The target is acyl carrier protein.

Target sequence: MSRTDDQVKQLLVEQFGVPAERIAADQALQELSLDSLALEELRTVAEEHFDIDLETAVIGIRDTVGALVSVIEDAVINSTVAGR

Starting nanobody, numbered sequentially along the chain: QVQLVESGGGSVQAGGSLRLSCAASGNLSSMNILGWFRQAPGKEREGVAALVPKDGTTYYADSVKGRFTVSLDNAKNTVYLQMNSLKPEDTALYYCAARERLSGSTRPSGSYKSYWGQGTQVTVSA

A model of the two together, with the target as the first chain:
């Protein structure tokens, strides 16, 4: 498993109070009681934590934790291009 | 000012291996992130692999996971891309890149400076 999975899980636990045992790659964010406002907060927290830009990322509350992890990993890999 | 110079590209049969090297004139271990990118003819440049020098964390595009490995040799100030089980789809110009977060910067309005190599060609024959 990627370290990104662990870091995202830690953010969900620490910043959003999600019980660690409820977090699995196939869980939708809305199933973890995250609404659209919480998702915007999560986007901001992830941008700061991973030093990335997620402004154009397509993530909604119906997406899974695994999809979120994948979007973050792609943003990290491409971060040097994003800086111009 | 950091200069990056790639080497190790070439032609190889499908299933073969190549190791790309990227030597730097400046300290790579102080960079925010190191990366390998590739660009095939008619396609946009895409990220292939990245390494965070601070903690050694690595990231890979789905298309190369399990086949490519990025690593950093601090003593030689060189980042490597080991490419195994090469496919014709891997044919591209491969670039080494490094990003340095400027002191005092804050995300998302942070400032950073990016460094790019000139690229090394990898050609994989069927």
């Amino acid at each position: 498993m990627s370290r990104t999975d662990d870091q995202v899980k830690q953010l969900l636990v620490e910043q959003f109070g999600v019980p660690a045992e409820r977090i699995a790659a196939d869980q939708a964010l809305q199933e973890l009681s995250l609404d659209s406002l919480a998702l915007e907060e999560l986007r901001t927290v992830a941008e700061e934590h991973f030093d990335i830009d997620l402004e154009t990322a397509v993530i909604g509350i119906r997406d899974t934790v695994g999809a979120l992890v994948s979007v973050i990993e792609d943003a990290v890999i491409n971060s040097t291009v994003a800086g111009r | 000012q950091v200069q990056l110079v790639e080497s190790g590209g070439g032609s190889v049969q499908a299933g073969g291996s190549l190791r790309l090297s990227c030597a730097a004139s400046g300290n790579l271990s102080s960079m925010n992130i190191l990366g390998w990118f590739r660009q095939a003819p008619g396609k946009e440049r895409e990220g292939v692999a990245a390494l965070v020098p601070k903690d050694g964390t690595t990231y890979y595009a789905d298309s190369v996971k399990g086949r490519f490995t990025v690593s950093l040799d601090n003593a030689k100030n060189t980042v490597y891309l080991q490419m195994n089980s090469l496919k014709p789809e891997d044919t591209a110009l491969y670039y080494c890149a490094a990003r340095e977060r400027l002191s005092g910067s804050t995300r998302p309005s942070g400032s950073y400076k990016s460094y790019w190599g000139q690229g090394t060609q990898v050609t994989v024959s069927a």

All structures here are computed rather than measured, as is every verdict on whether a replacement strengthens, weakens or preserves binding.

## Variant 1

Problem: The starting design is the first baseline. Its CDR3 residues Pro108 and Ser111 have no steady target contact. Is replacing Pro108 with Leu and Ser111 with Asp predicted to be deleterious to binding?

Solution: No, it is advantageous, and this becomes the baseline. Leu108 makes no steady contact, and Asp111 only grazes target Arg84. Binder Phe37 gains packing on target Ile77 and binder Asp62 a hydrogen bond to target Ser70, while some bonds to target Asp51 and Asn78 disappear. Neither replacement can be credited alone.

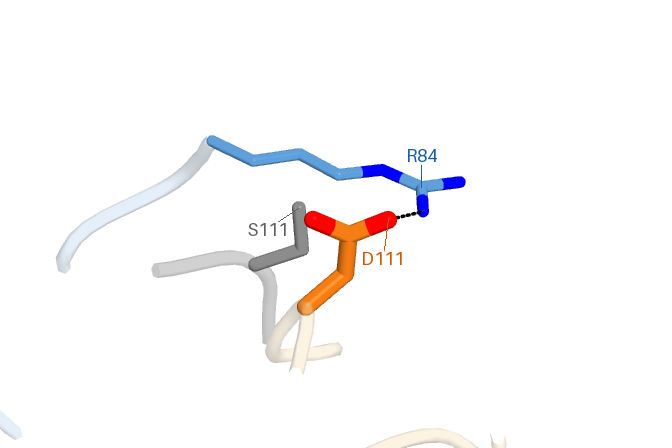
Ser111 to Asp near Arg84, with the old side chain gray, the new one orange and target residues blue. The close-ups each come from a single predicted structure, whose polar contacts are dashed; the discussion ignores those that don't recur across predictions.

## Variant 2

Problem: Tyr59 in CDR2 packs on target Val76 and Ile77, and Asp111 grazes target Arg84. Do Tyr59 to Val and Asp111 to Asn impair predicted binding?

Solution: Yes, severely, and the baseline stays. No reliable pose emerges. Valine may be too short to cover the hydrophobic helix surface, though losing the charge at 111 could also matter.

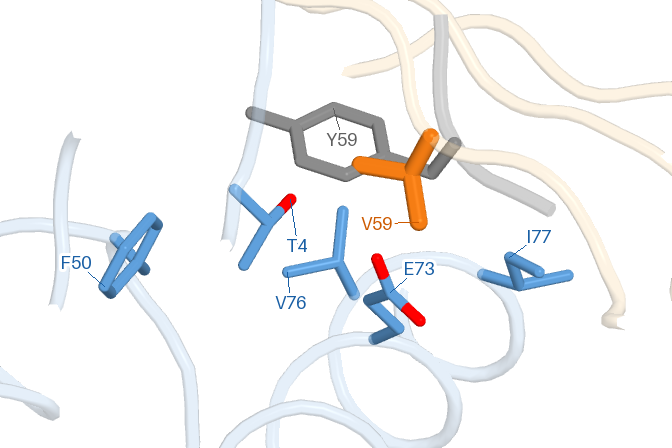
Tyr59 to Val, with target Phe50, Glu73, Val76 and Ile77.

## Variant 3

Problem: Ile33 in CDR1 rests on target Val76 and Thr80, and Tyr59 on target Val76 and Ile77. Is modelled binding impaired by Ile33 to Phe with Tyr59 to Leu?

Solution: Yes, greatly, so both are dropped. The binder cannot be placed with confidence. Both replacements are hydrophobic, which suggests that shape also matters around target Val76.

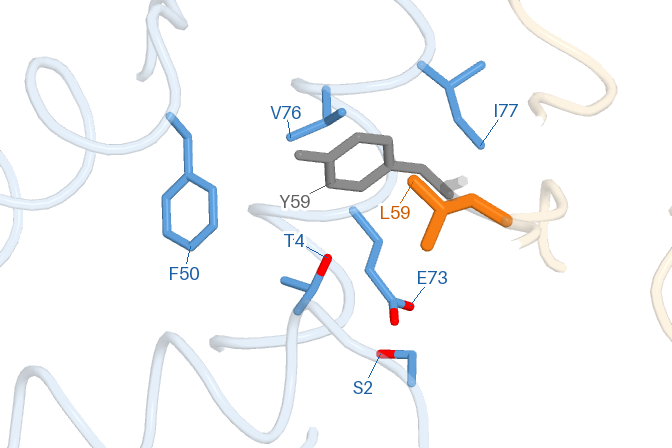
Tyr59 to Leu, with target Phe50, Glu73, Val76 and Ile77.

## Variant 4

Problem: Ser114 in CDR3 hydrogen-bonds to the backbone of target Thr80. Is Ser114 to Ala expected to be deleterious to binding?

Solution: No, it is advantageous, and Ala114 joins the baseline. Alanine gives up the bond and only brushes Thr80. The contacts do not explain the gain, though a methyl group may suit the neighbourhood of target Val81.

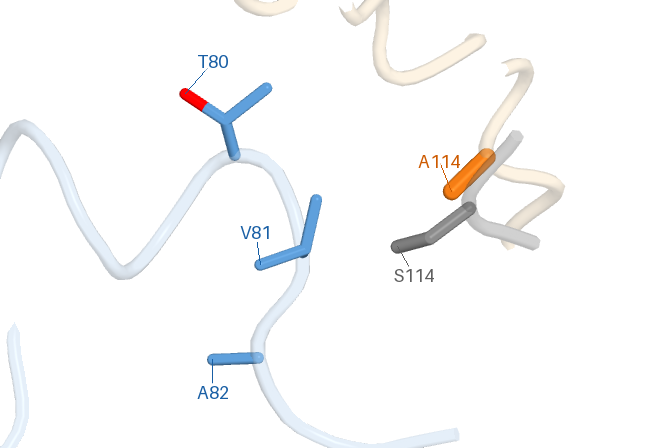
Ser114 to Ala, with target Thr80, Val81 and Ala82.

## Variant 5

Problem: Leu34 in CDR1 lightly touches target Thr80, while Tyr59 now packs on target Phe50, Val76 and Ile77. Do Leu34 to Ser and Tyr59 to Arg impair computed binding?

Solution: Yes, heavily, and the baseline is unchanged. There is no dependable pose. A charged arginine probably suits this hydrophobic patch poorly, but the serine may share the blame.

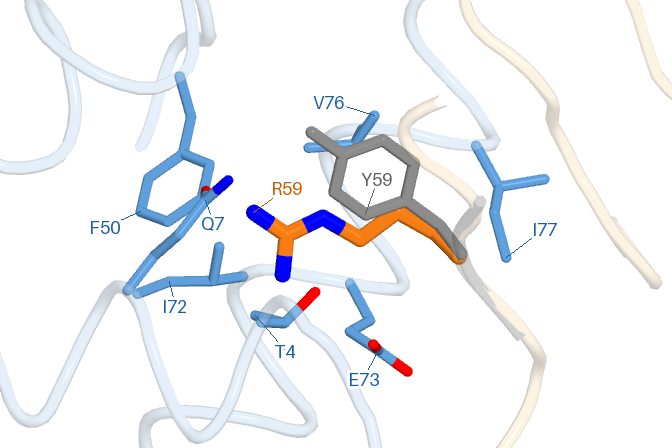
Tyr59 to Arg, with target Phe50, Glu73, Val76 and Ile77.

## Variant 6

Problem: Leu34 grazes target Thr80, and Thr106 in CDR3 grazes target Asp51. Is predicted binding impaired by Leu34 to Arg with Thr106 to Val?

Solution: Yes, badly, and neither is kept. The placement of the binder becomes uncertain. Such faint original contacts do not explain the loss, so one or both residues may support the binder's own shape.

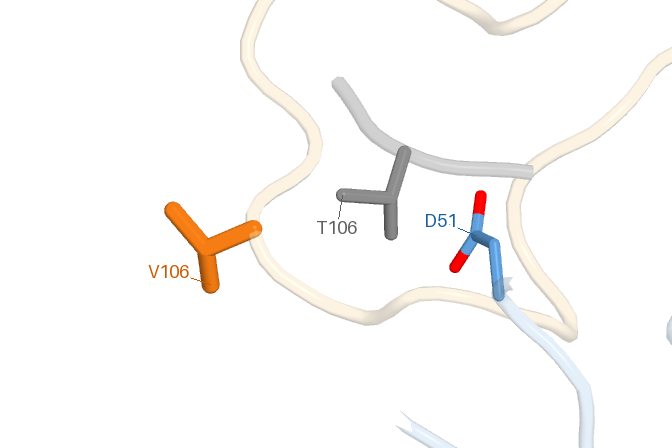
Thr106 to Val, with target Asp51.

## Variant 7

Problem: Thr106 sits at the edge of target Asp51, and Leu108 has no steady target contact. Is replacing both with Ser predicted to be deleterious to binding?

Solution: Yes, strongly, and the baseline holds. No convincing pose is found, and the contacts offer no reason. These positions flank binder Arg107, a partner of target Asp51, so smaller side chains might unsettle that stretch of loop.

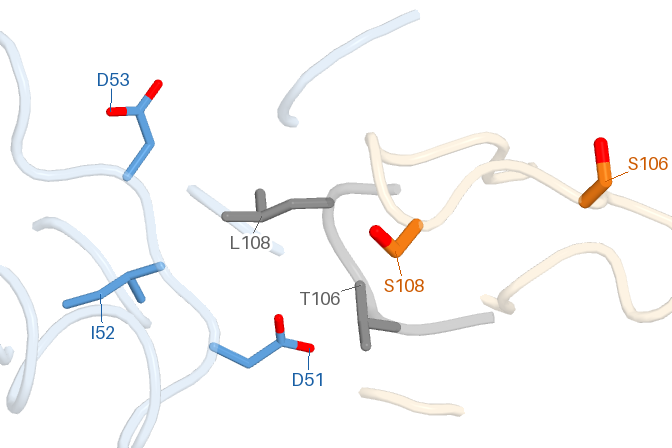
Thr106 to Ser and Leu108 to Ser, with target Asp51, Ile52 and Asp53.

## Variant 8

Problem: In the baseline, CDR3 residues Arg101 and Tyr112 have no steady target contact. Do Arg101 to Asn and Tyr112 to Trp impair modelled binding?

Solution: No, they improve it greatly and form the new baseline. Asn101 makes no steady contact, but Trp112 packs on target Val81, Ala82 and Gly83. Binder Ala114 now packs on Val81 too, and binder Arg107 bonds to the backbone of target Asp51. The broad indole ring plausibly suits these small nonpolar residues, although the replacements are not tested separately.

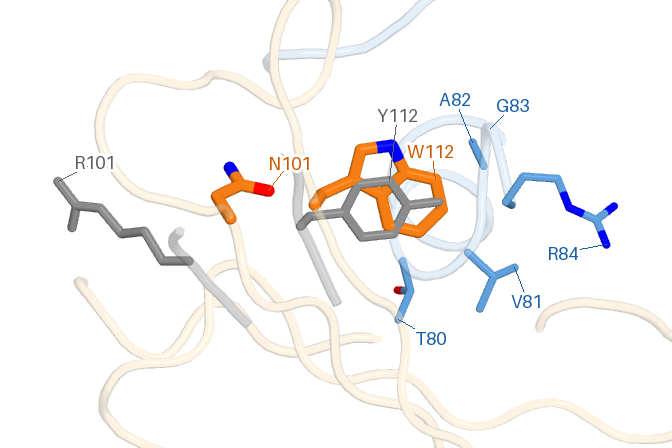
Tyr112 to Trp and Arg101 to Asn, with target Thr80 through Arg84.

## Variant 9

Problem: Leu34 still has only marginal contact with target Thr80. Is computed binding impaired by Leu34 to Arg alone?

Solution: Yes, sharply, so leucine stays. Arg34 finds no steady partner. Binder Arg107 loses its salt bridge and backbone hydrogen bond to target Asp51, and binder Tyr59 its packing on target Glu73. These distant losses suggest that Leu34 supports the binder's fold.

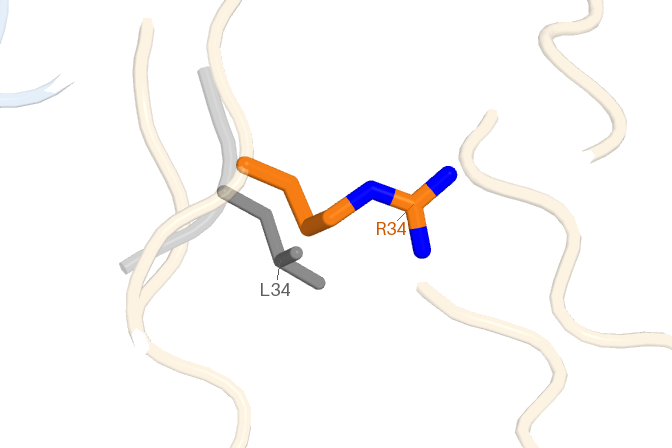
Leu34 to Arg, with no target residue close enough to be drawn.

## Variant 10

Problem: Binder Ile33 packs on target Val76 and Thr80. Is Ile33 to Met expected to be deleterious to binding?

Solution: Yes, highly, and it is discarded. The complex has no trustworthy pose. Methionine is similarly hydrophobic but longer and more flexible, so the site probably favors isoleucine's compact, branched shape. That also fits the earlier variant with Phe33.

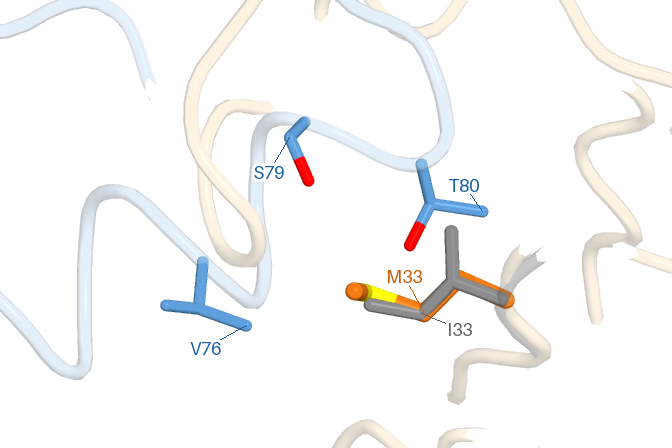
Ile33 to Met, with target Val76, Ser79 and Thr80.

## Variant 11

Problem: Arg99 in CDR3 hydrogen-bonds to the backbone of target Ser79 and Ala82 and packs on Thr80. Ala114 packs on target Val81. Do Arg99 to Tyr and Ala114 to Ile impair predicted binding?

Solution: Yes, by a wide margin, and the baseline stands. No reliable pose results. Tyrosine probably cannot reproduce arginine's backbone bonds, and isoleucine may crowd Val81, but their effects cannot be separated.

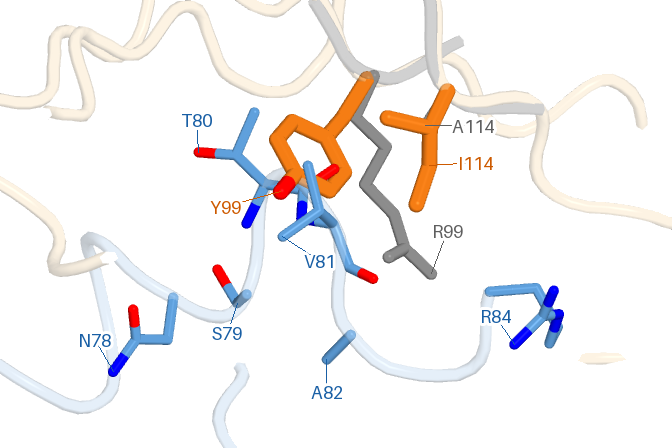
Arg99 to Tyr and Ala114 to Ile, with target Ser79, Thr80, Val81 and Ala82.

## Variant 12

Problem: Arg107 in CDR3 forms a salt bridge with target Asp51 and hydrogen-bonds to Ser79 and the backbone of Phe50 and Asp51. It also packs on Asp51 and Ser79. Is modelled binding impaired by Arg107 to His?

Solution: Yes, it is impaired, so arginine remains. His107 merely brushes Asp51. Shorter and mostly uncharged, histidine likely lacks the reach and charge to sustain this network.

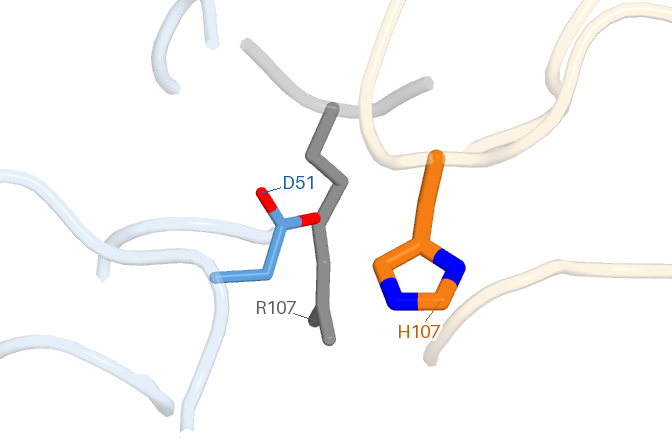
Arg107 to His, with target Asp51.

## Variant 13

Problem: Leu108 now packs on target Ile52 and Asp53, and Trp112 on target Val81, Ala82 and Gly83. Is reverting Leu108 to Pro and Trp112 to Tyr predicted to be deleterious to binding?

Solution: Yes, it is deleterious, and the baseline is retained. Pro108 packs only on Asp53, and Tyr112 only on Ala82, whose backbone it also hydrogen-bonds. Binder Arg107 loses its salt bridge and its bonds to the target backbone. The larger side chains appear to cover more nonpolar surface and may help position Arg107.

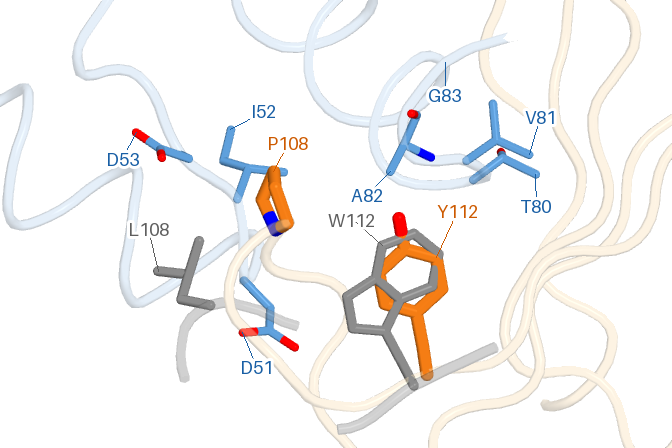
Leu108 to Pro and Trp112 to Tyr, with target Ile52, Asp53, Val81, Ala82 and Gly83.

## Variant 14

Problem: Leu34 grazes target Thr80, and Ala97, at the base of CDR3, grazes target Thr80 and Val81. Do Leu34 to Phe and Ala97 to Gly impair computed binding?

Solution: Yes, severely, and both are dropped. The light contacts persist, but binder Arg99 loses its backbone bond to target Ala82, and binder Arg107 those to target Phe50 and Asp51. A bulkier ring or a more flexible loop base may shift CDR3.

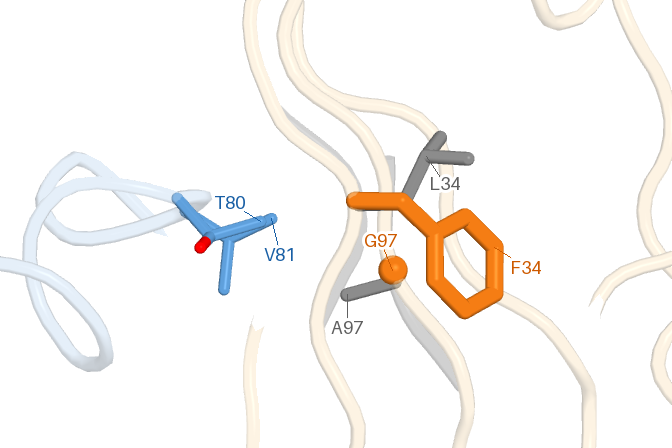
Leu34 to Phe and Ala97 to Gly, with target Thr80 and Val81.

## Variant 15

Problem: Arg99 bonds to the backbone of target Ser79 and Ala82, while Arg107 engages target Phe50, Asp51 and Ser79. Is predicted binding impaired by Arg99 to Tyr with Arg107 to His?

Solution: Yes, greatly, and the baseline stays. The binder has no well-defined placement. His107 alone costs less, so Tyr99 probably adds to the damage.

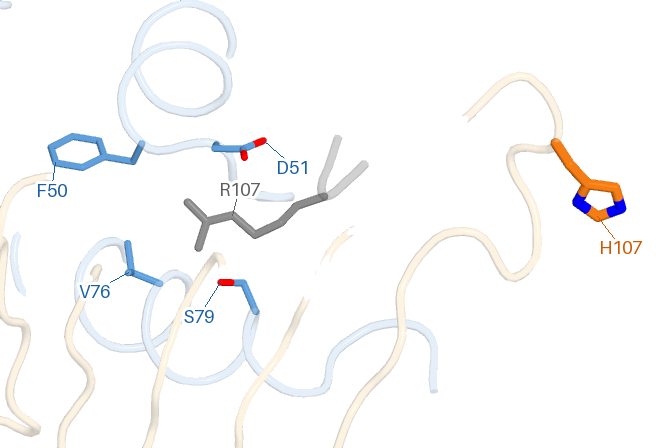
Arg107 to His, with target Phe50, Asp51, Val76 and Ser79.

## Variant 16

Problem: Arg99 packs on target Thr80 and bonds to the backbone of Ser79 and Ala82. Is Arg99 to Lys expected to be deleterious to binding?

Solution: Yes, strongly, so arginine is kept. Lys99 holds on to Ser79 and Thr80 but misses Ala82. Binder Thr57 gains packing on target Arg3, yet binder Arg107 loses its salt bridge and binder Trp112 its packing on target Val81. Charge alone seems insufficient: arginine's branched tip can span backbone sites that lysine's amine does not.

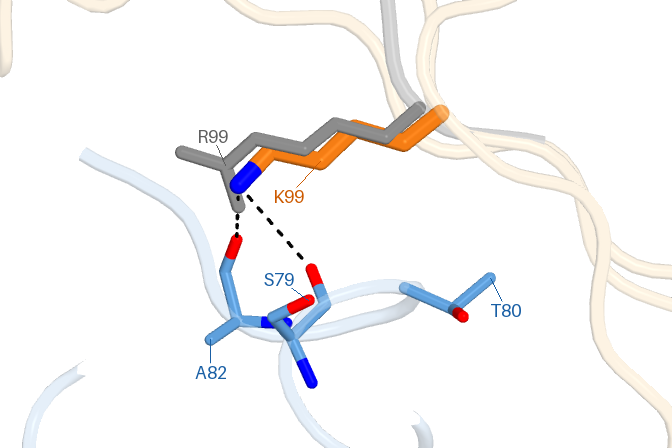
Arg99 to Lys, with target Ser79, Thr80 and Ala82.

## What the target wants

The best design overall is variant 8, predicted with a confident interface to bind far better than the start. It carries Asn101, Leu108, Asp111, Trp112 and Ala114.

Final sequence: QVQLVESGGGSVQAGGSLRLSCAASGNLSSMNILGWFRQAPGKEREGVAALVPKDGTTYYADSVKGRFTVSLDNAKNTVYLQMNSLKPEDTALYYCAARENLSGSTRLSGDWKAYWGQGTQVTVSA

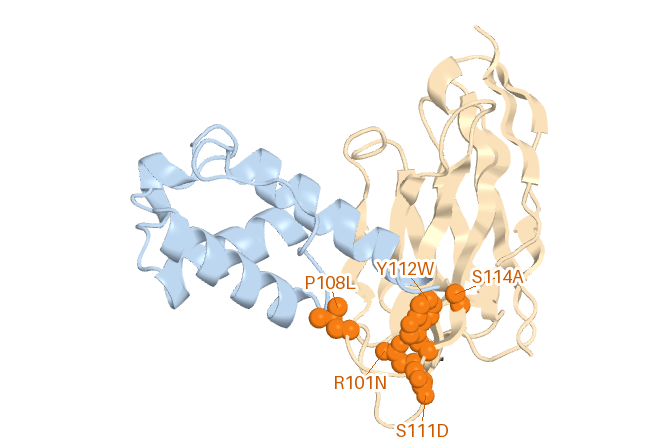
The final complex, with the target pale blue, the binder pale orange and side chains that differ from the start as orange spheres.

The predictions favor closely fitted nonpolar and aromatic groups along the target's last helix and tail. Binder Ile33 covers target Val76 and Thr80, and binder Tyr59 covers target Phe50, Glu73, Val76 and Ile77. Binder Phe37, Trp112, Ala114 and Trp116 gather around target Val81, while binder Leu108 lies on target Ile52 and Asp53.

They also favor arginine at binder position 99, for the backbone of target Ser79 and Ala82, and at 107, for target Asp51 and its surroundings. Framework residues Lys65 and Asp62 add polar links to target Glu73 and Ser70, though neither is varied.

The results argue against lookalike replacements such as Met33 or Lys99, against His107, and against Arg34 despite that position's scant target contact. Every variant altering Tyr59 or Thr106 also fares poorly, though always alongside another replacement.